# Fitting an antibody to a JAB domain-containing protein

Let's begin with the surface the antibody covered on our target, a JAB domain-containing protein from Bacillaceae. Helices, strands and loops formed a largely hydrophobic patch, interspersed with polar and charged side chains.

Target: MQRADTFIMKKEVYLEMINCCRQKLPLEGCGLISGREGFGETLWCLPDSSISQSMFYISQDTLFSVVKQIEKRNEKLTGVFHSHPTTPAYPSSYDIRNNPYSHLAYLIVSFKKSEPDVGIFKIINQKHVSPLKIKVV

Starting antibody Fv: VH: EVQLLESGGRLVQPGGSLTLSCAASGFPIRYGIISWLRQAPGKGLEWVSGIDGVFEATYYAASVKGRFTISRDNSKNTLYLQMNSLTADDTAVYYCAKVGSKENSGLALAYWGQGTLVTVSS VL: DIQMTQSPSTLSASVGDRVNITCRASQSIRIYLAWYQQKPGKAPKFLMYKYSTLATGVPSRFSGSGSGTEFTLTISSLQPDDFATYYCQHARDFPITFGQGTKVEIK

Backbone model:
Amino acid sequence: MQRADTFIMKKEVYLEMINCCRQKLPLEGCGLISGREGFGETLWCLPDSSISQSMFYISQDTLFSVVKQIEKRNEKLTGVFHSHPTTPAYPSSYDIRNNPYSHLAYLIVSFKKSEPDVGIFKIINQKHVSPLKIKVV
Amino acid sequence: EVQLLESGGRLVQPGGSLTLSCAASGFPIRYGIISWLRQAPGKGLEWVSGIDGVFEATYYAASVKGRFTISRDNSKNTLYLQMNSLTADDTAVYYCAKVGSKENSGLALAYWGQGTLVTVSS
Amino acid sequence: DIQMTQSPSTLSASVGDRVNITCRASQSIRIYLAWYQQKPGKAPKFLMYKYSTLATGVPSRFSGSGSGTEFTLTISSLQPDDFATYYCQHARDFPITFGQGTKVEIK
């Protein structure tokens, strides 16, 4: 298992996440990350920009389909991501309040600057934000 | 077809405890967003507690937080509500209800059980 | 918590009347409003979601309008089957909450 302060993800997954979010500009992109041992091994880009505000807005049919595919790969959810087209790579108060998933890495891709910036966090008890280090392999 | 069937409602004394069950069929409960709701006699609907199966998150109304616990048994496809420190204000028909599976509907409750009555009285 | 307020609490109407029920949220819920119909002794019936999208099997005389903080359920020509209590629900995030209900009864 990876260190508690570090999220390990494959280079292709990292790049795919950025591309998933870039293709949605000027709207927010979003999706899921899965893997084994808590790693980021597979990216699941979601098509509907409105769900970046809350995972409650994912169609349950879509979510069921993705989770079945994750399970067929012998993987588990390890992270969730969305983008900030114009704000920093840090969770908003809304993001913090609406993320009760303390066991998942919470990733934000920011396009505020000319080059994309990625922040990674754990959000604990919908209140405490703990930054994570990323290791791209 | 999504179906929900509540059970376990009965008469209990104030200060007592009770566990309600909601047997689900037509979908795996581990993927569902499901809530408990209640309706006191002659009164409106009140949301009590909810669970997001995929993301393993639980939520409670302020009126029940610390007294009630929502849980599930994925192998039995059953949702539970453990109710402790019951008072007369907890007297109600209790429903379980599932968020709909179509389109981006938010937390709209598309499927409802028939309800189970809990009466808290000495 | 987002509070939902319905008006009127009770509405007397005749078959054929146009009926409007208003629901106000204490803060913006954007489009995430649902409506339910409930008859005595029965579970609520899912009527409408995303403020204006009819649930399966709901007659076209029902319609919804609004956004943000103010929403309206309209029954264009009231039928005998429509005498019931109606509830709005915000569906934006947890905790979800309901309006106090509007009873539509025969005049």
């Amino acid at each position: 298992m990876q260190r508690a302060d570090t999220f390990i993800m494959k280079k292709e997954v990292y790049l795919e996440m950025i591309n998933c979010c870039r293709q949605k500009l000027p709207l927010e992109g979003c999706g899921l990350i899965s893997g084994r041992e808590g790693f980021g091994e597979t990216l699941w880009c979601l098509p509907d920009s409105s769900i970046s505000q809350s995972m409650f807005y994912i169609s349950q049919d879509t979510l069921f389909s993705v989770v079945k595919q994750i399970e067929k790969r012998n993987e588990k959810l390890t992270g969730v991501f969305h983008s900030h087209p114009t704000t920093p790579a840090y969770p908003s108060s809304y993001d913090i309040r609406n993320n009760p998933y303390s066991h998942l890495a919470y990733l934000i891709v920011s396009f505020k600057k000319s080059e994309p910036d990625v922040g990674i966090f754990k959000i604990i008890n919908q209140k405490h934000v703990s930054p994570l280090k990323i290791k791209v392999v | 077809e999504v179906q929900l069937l509540e059970s376990g409602g009965r008469l209990v004394q104030p200060g007592g405890s009770l566990t309600l069950s909601c047997a689900a069929s037509g979908f795996p409960i581990r993927y569902g967003i499901i809530s408990w709701l209640r309706q006191a006699p002659g009164k409106g609907l009140e949301w009590v507690s909810g669970i997001d199966g995929v993301f393993e998150a639980t939520y409670y109304a302020a009126s029940v937080k610390g007294r009630f616990t929502i849980s599930r048994d994925n192998s039995k496809n059953t949702l539970y509500l453990q109710m402790n420190s019951l008072t007369a204000d907890d007297t109600a028909v209790y429903y379980c209800a599932k968020v709909g599976s179509k389109e981006n509907s938010g937390l709209a409750l598309a499927y409802w059980g028939q309800g189970t009555l809990v009466t808290v009285s000495s | 918590d987002i509070q939902m307020t319905q008006s009127p609490s009770t509405l007397s109407a005749s078959v054929g009347d146009r009926v409007n029920i208003t629901c106000r949220a204490s803060q913006s819920i954007r489009i995430y409003l649902a409506w339910y119909q409930q008859k005595p002794g029965k579970a609520p019936k899912f009527l409408m979601y995303k403020y204006s999208t009819l649930a399966t099997g709901v007659p076209s005389r029902f319609s919804g309008s609004g956004s943000g903080t103010e929403f309206t359920l309209t029954i264009s020509s009231l039928q005998p089957d429509d005498f019931a209590t109606y509830y709005c629900q915000h569906a934006r995030d947890f905790p979800i909450t309901f309006g106090q209900g509007t009873k539509v009864e025969i005049k």

Numbering runs sequentially along each chain. Every structure and binding effect here came from computation, not experiment.

## 1. Heavy-chain 55 and 59, light-chain 30

Basically, heavy-chain F55D+Y59T with light-chain R30Y pushed predicted binding far downward. Heavy-chain F55 had nestled among target L32, M55, L77, Y101 and L104, and heavy-chain Y59 against target P100, while light-chain R30 had only grazed the surface. The mutant could not be placed reliably. I suspect the charge in a greasy pocket, though no swap was tested alone.

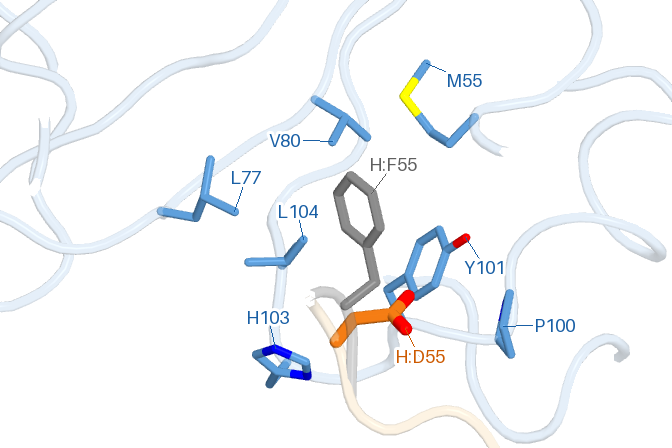
Heavy-chain F55D laid onto the earlier pose near target M55, L77 and Y101, with the old side chain gray, the new orange and target residues blue. Throughout, dashed lines are the polar contacts of just the one model drawn; the description keeps to bonds found in a majority of the models.

## 2. Heavy-chain 33

The heavy-chain I33L mutant's predicted affinity rose above the starting design's. Both side chains rested against target Q60, so the contacts left the gain unexplained; perhaps leucine's branching fitted better. The swap was kept.

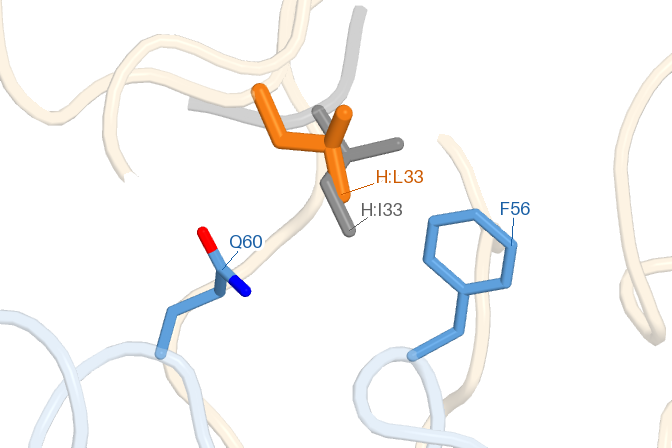
Heavy-chain I33L beside target F56 and Q60.

## 3. Heavy-chain 52, light-chain 53 and 92

For heavy-chain D52Y with light-chain T53N+R92L, the computed binding outlook was positive. Heavy-chain D52 had hydrogen-bonded to target Y101. Tyrosine instead lay against target M55, F56 and L63, hydrogen-bonding to Q60 and the M55 backbone. A ring with a polar tip plausibly suited this mixed surface, although its contribution was not isolated.

Light-chain position 53 still had no steady contact, and light-chain 92 retained its backbone hydrogen bond to target Y57. All three swaps went forward.

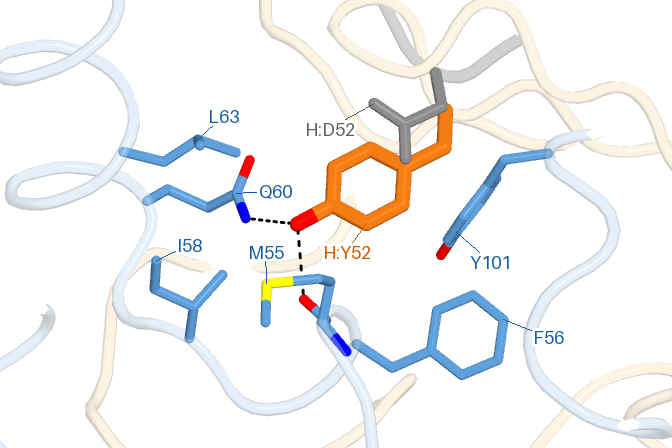
Heavy-chain D52Y among target M55, F56, Q60 and L63.

## 4. Heavy-chain 33, 54 and 57

Per the model, heavy-chain L33F+V54W+A57F sharply lowered affinity. The leucine had brushed target F56 and Q60, the valine had met target L63 and V67, and the alanine target Y101. No dependable pose emerged. Three larger aromatics may have overcrowded a close fit, and none was kept.

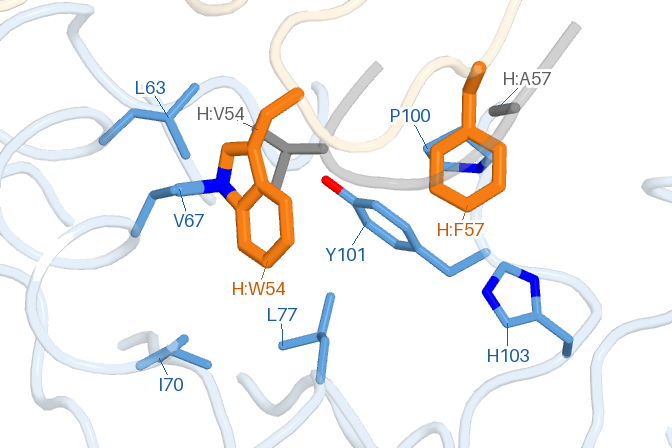
Heavy-chain V54W+A57F near target L63, V67 and Y101.

## 5. Heavy-chain 31, light-chain 93

Basically, heavy-chain Y31R with light-chain D93T drove modelled binding steeply down. Arginine preserved the tyrosine's contacts with target F64 and V67, and traded its packing and hydrogen bond at E71 for a salt bridge. Threonine stayed against target F56 and added a hydrogen bond to N98.

Notice that these attractive contacts did not explain the loss. Possibly a flexible, charged chain covered the helix less well than a ring.

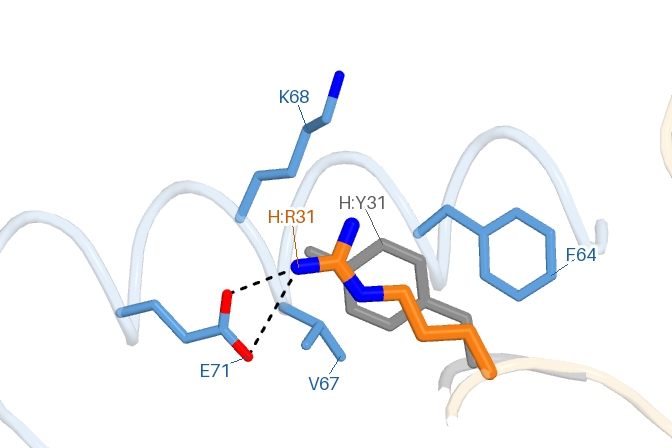
Heavy-chain Y31R beside target F64, V67 and E71.

## 6. Light-chain 92 and 93

The light-chain L92M+D93N mutant's predicted affinity climbed above that of the best design so far. Position 92 kept its backbone hydrogen bond to target Y57, and 93 still leaned on target F56.

Elsewhere, heavy-chain L33 settled against target Q60, heavy-chain S101 gained a backbone hydrogen bond with target D61, and heavy-chain E103 no longer sat near the like-charged target D48. These shifts may have helped, though the last also occurred in mutant 5. Both swaps stayed.

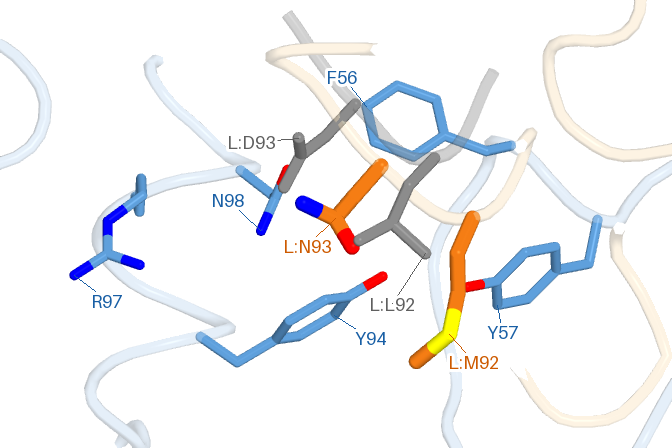
Light-chain L92M+D93N near target F56, Y57 and N98.

## 7. Heavy-chain 33 and 58

For heavy-chain L33R+T58L, the predicted binding outlook was strongly negative. The leucine had touched target Q60, while the threonine had skimmed target P100. Without a trustworthy pose, I can only suggest that arginine was too long or too charged for that space.

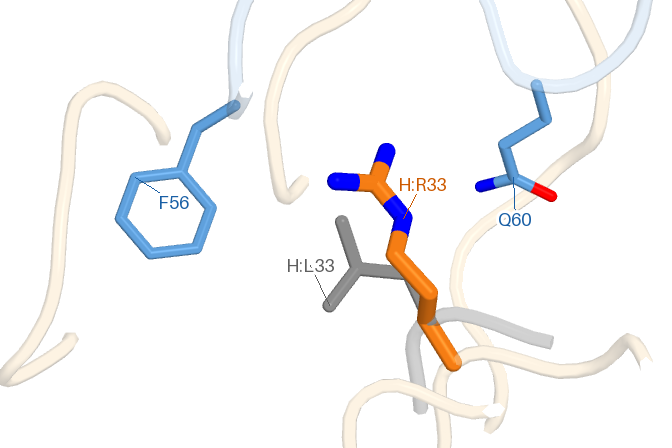
Heavy-chain L33R beside target F56 and Q60.

## 8. Heavy-chain 59, 101 and 106

Per the model, heavy-chain Y59A+S101H+G106T greatly reduced affinity. The tyrosine had covered target F56 and P100 and hydrogen-bonded to the N98 backbone. The serine had shared a backbone bond with target D61, and the glycine had grazed target F56 and Y57. The mutant's placement was uncertain; losing the ring or adding bulk could each have hurt.

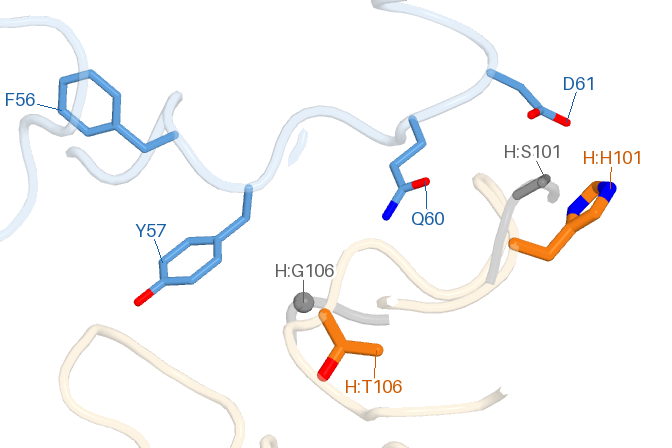
Heavy-chain S101H+G106T near target F56, Y57 and D61.

## 9. Heavy-chain 59 and 104

Basically, heavy-chain Y59F+N104Y moved predicted binding downward. Phenylalanine still covered target F56 and P100 but, lacking a hydroxyl, lost the hydrogen bond to the N98 backbone. The new tyrosine touched target Y57 without asparagine's bond to its backbone. Heavy-chain L33 also slipped off target Q60. My inference is that packing alone could not replace those polar links.

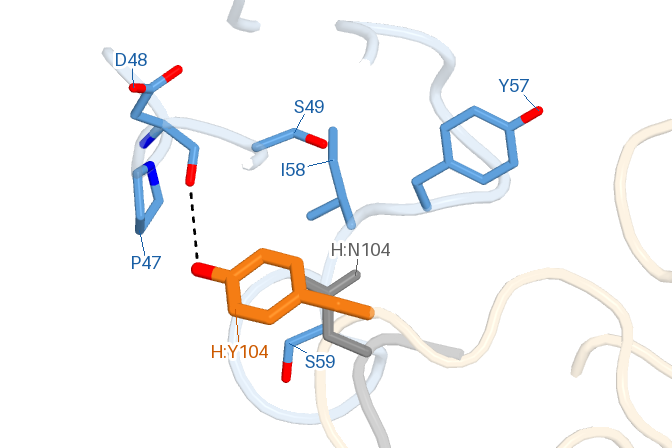
Heavy-chain N104Y near target D48, Y57 and S59.

## 10. Light-chain 94

The light-chain F94G mutant's computed affinity sank far below that of the best design so far. The phenylalanine had pressed against target F56, and with glycine no reliable pose remained. Here one swap was responsible, presumably through lost aromatic packing or a floppier loop.

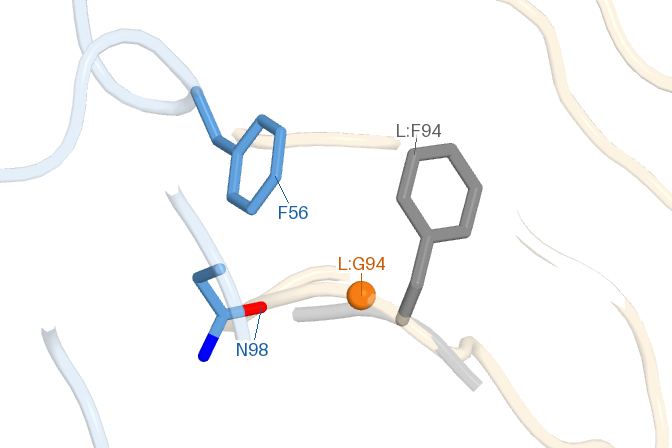
Light-chain F94G laid onto the earlier pose beside target F56 and N98.

## 11. Heavy-chain 30 and 106

For heavy-chain R30K+G106L, the modelled binding outlook was negative. Lysine turned a glancing contact with target E71 into a salt bridge, and leucine engaged target F56 and Y57 more fully than glycine had. However, heavy-chain N104 and light-chain M92 lost their hydrogen bonds to target Y57, and heavy-chain L33 left target Q60. The added bulk may have displaced its neighbors.

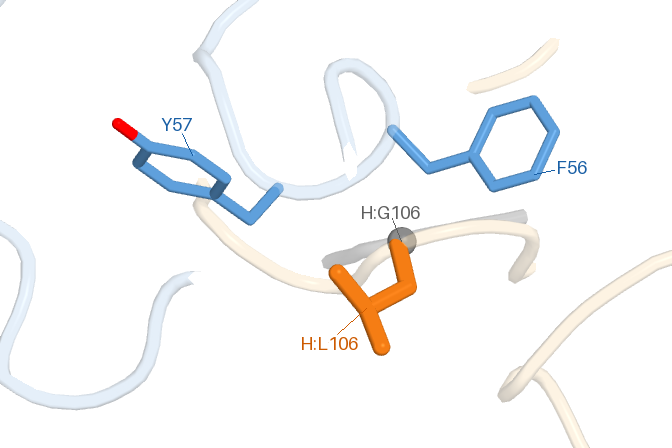
Heavy-chain G106L beside target F56 and Y57.

## 12. Heavy-chain 53, light-chain 29

Per the model, heavy-chain G53A with light-chain I29V boosted affinity. Neither position touched the target steadily, before or after, so contacts offered no explanation. Alanine might have stiffened the loop carrying heavy-chain Y52, V54 and F55. Both swaps were carried forward.

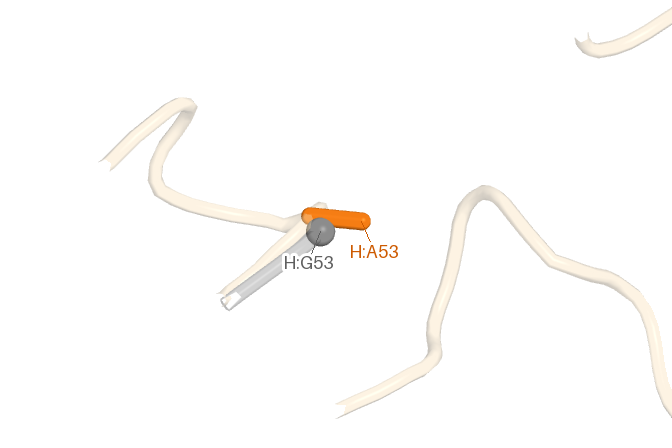
Heavy-chain G53A, with no target residue close enough to draw.

## 13. Light-chain 93 and 94

Basically, light-chain N93K+F94L sent predicted binding far downward. Asparagine had rested on target F56 and Y94, whereas lysine merely brushed Y57. Leucine lost phenylalanine's hold on target F56, and heavy-chain Y59 lost its bond to target N98. Together with mutant 10, this suggested that the ring at light-chain 94 mattered.

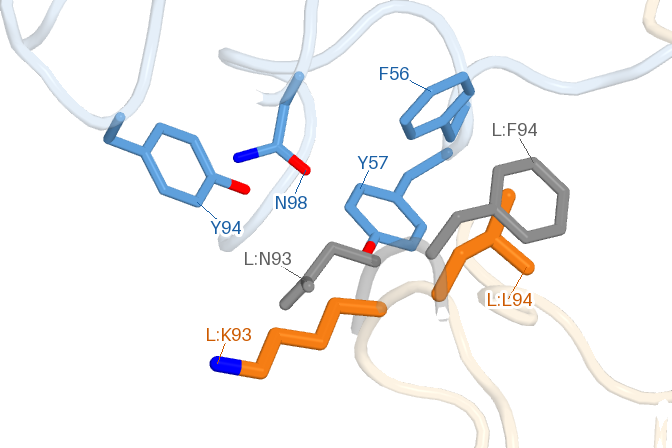
Light-chain N93K+F94L near target F56, Y57 and Y94.

## 14. Heavy-chain 33, 55 and 101

The heavy-chain L33S+F55M+S101K mutant's expected affinity fell far below that of the best design so far. The leucine had met target Q60, the phenylalanine had filled the pocket around target L32, L63 and L77, and the serine's backbone had bonded to target S59. No convincing pose was found. As in mutant 1, removing the pocket's ring was a plausible but unproven cause.

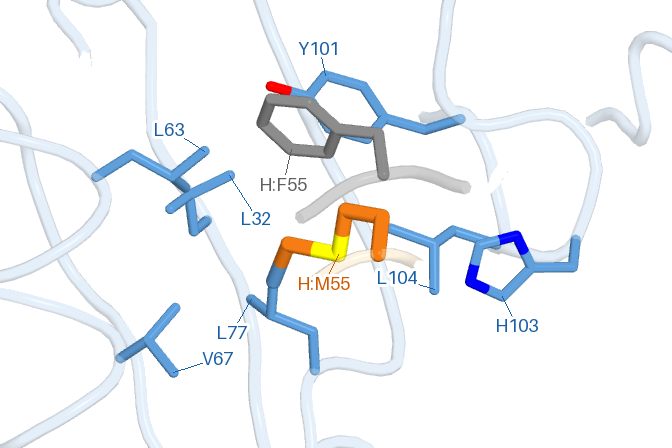
Heavy-chain F55M among target L32, L63, L77 and Y101.

## 15. Heavy-chain 33 and 54

For heavy-chain L33V+V54G, the computed binding outlook was sharply negative. The original side chains had reached target Q60 and the target's L63 and V67, respectively. Shortening both may have left gaps, though the pose was too uncertain to tell.

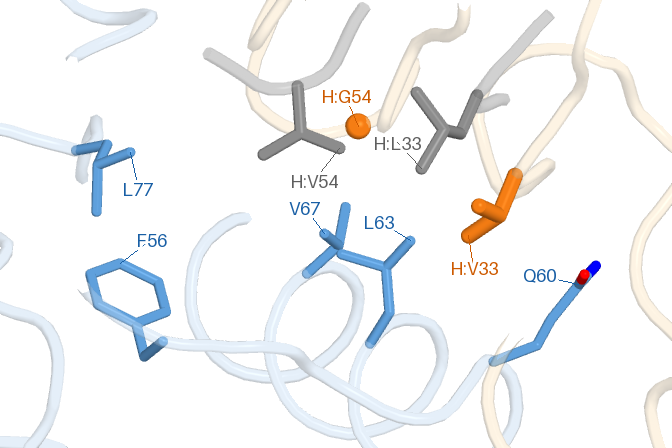
Heavy-chain L33V+V54G near target Q60, L63 and V67.

## What this target wanted

The overall best was mutant 12, carrying heavy-chain I33L+D52Y+G53A and light-chain I29V+T53N+R92M+D93N. Its predicted binding far exceeded the start's, with a confidently modelled interface.

Final design: VH: EVQLLESGGRLVQPGGSLTLSCAASGFPIRYGLISWLRQAPGKGLEWVSGIYAVFEATYYAASVKGRFTISRDNSKNTLYLQMNSLTADDTAVYYCAKVGSKENSGLALAYWGQGTLVTVSS VL: DIQMTQSPSTLSASVGDRVNITCRASQSVRIYLAWYQQKPGKAPKFLMYKYSNLATGVPSRFSGSGSGTEFTLTISSLQPDDFATYYCQHAMNFPITFGQGTKVEIK

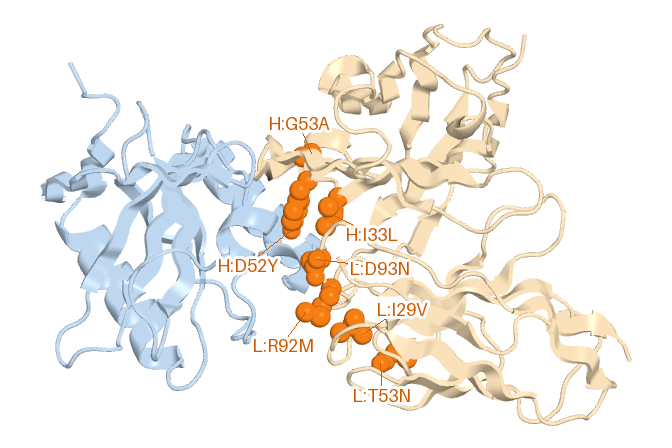
The whole final complex, target pale blue and binder pale orange, with side chains that differ from the start as orange spheres.

So what did the predictions favor? They favored phenylalanine at heavy-chain 55 in the hydrophobic pocket and at light-chain 94 against target F56. They favored tyrosines that both packed and hydrogen-bonded at heavy-chain 31, 52 and 59. Around those rings, they preferred modest sizes: heavy-chain L33, A53, V54, A57 and G106, with neutral asparagines at heavy-chain 104 and light-chain 93.

Most swaps came in groups, so these assignments remained tentative. Still, the predictions argued against replacing the rings with small or charged residues, crowding or hollowing out their neighbors, and gaining new contacts at the cost of existing backbone hydrogen bonds.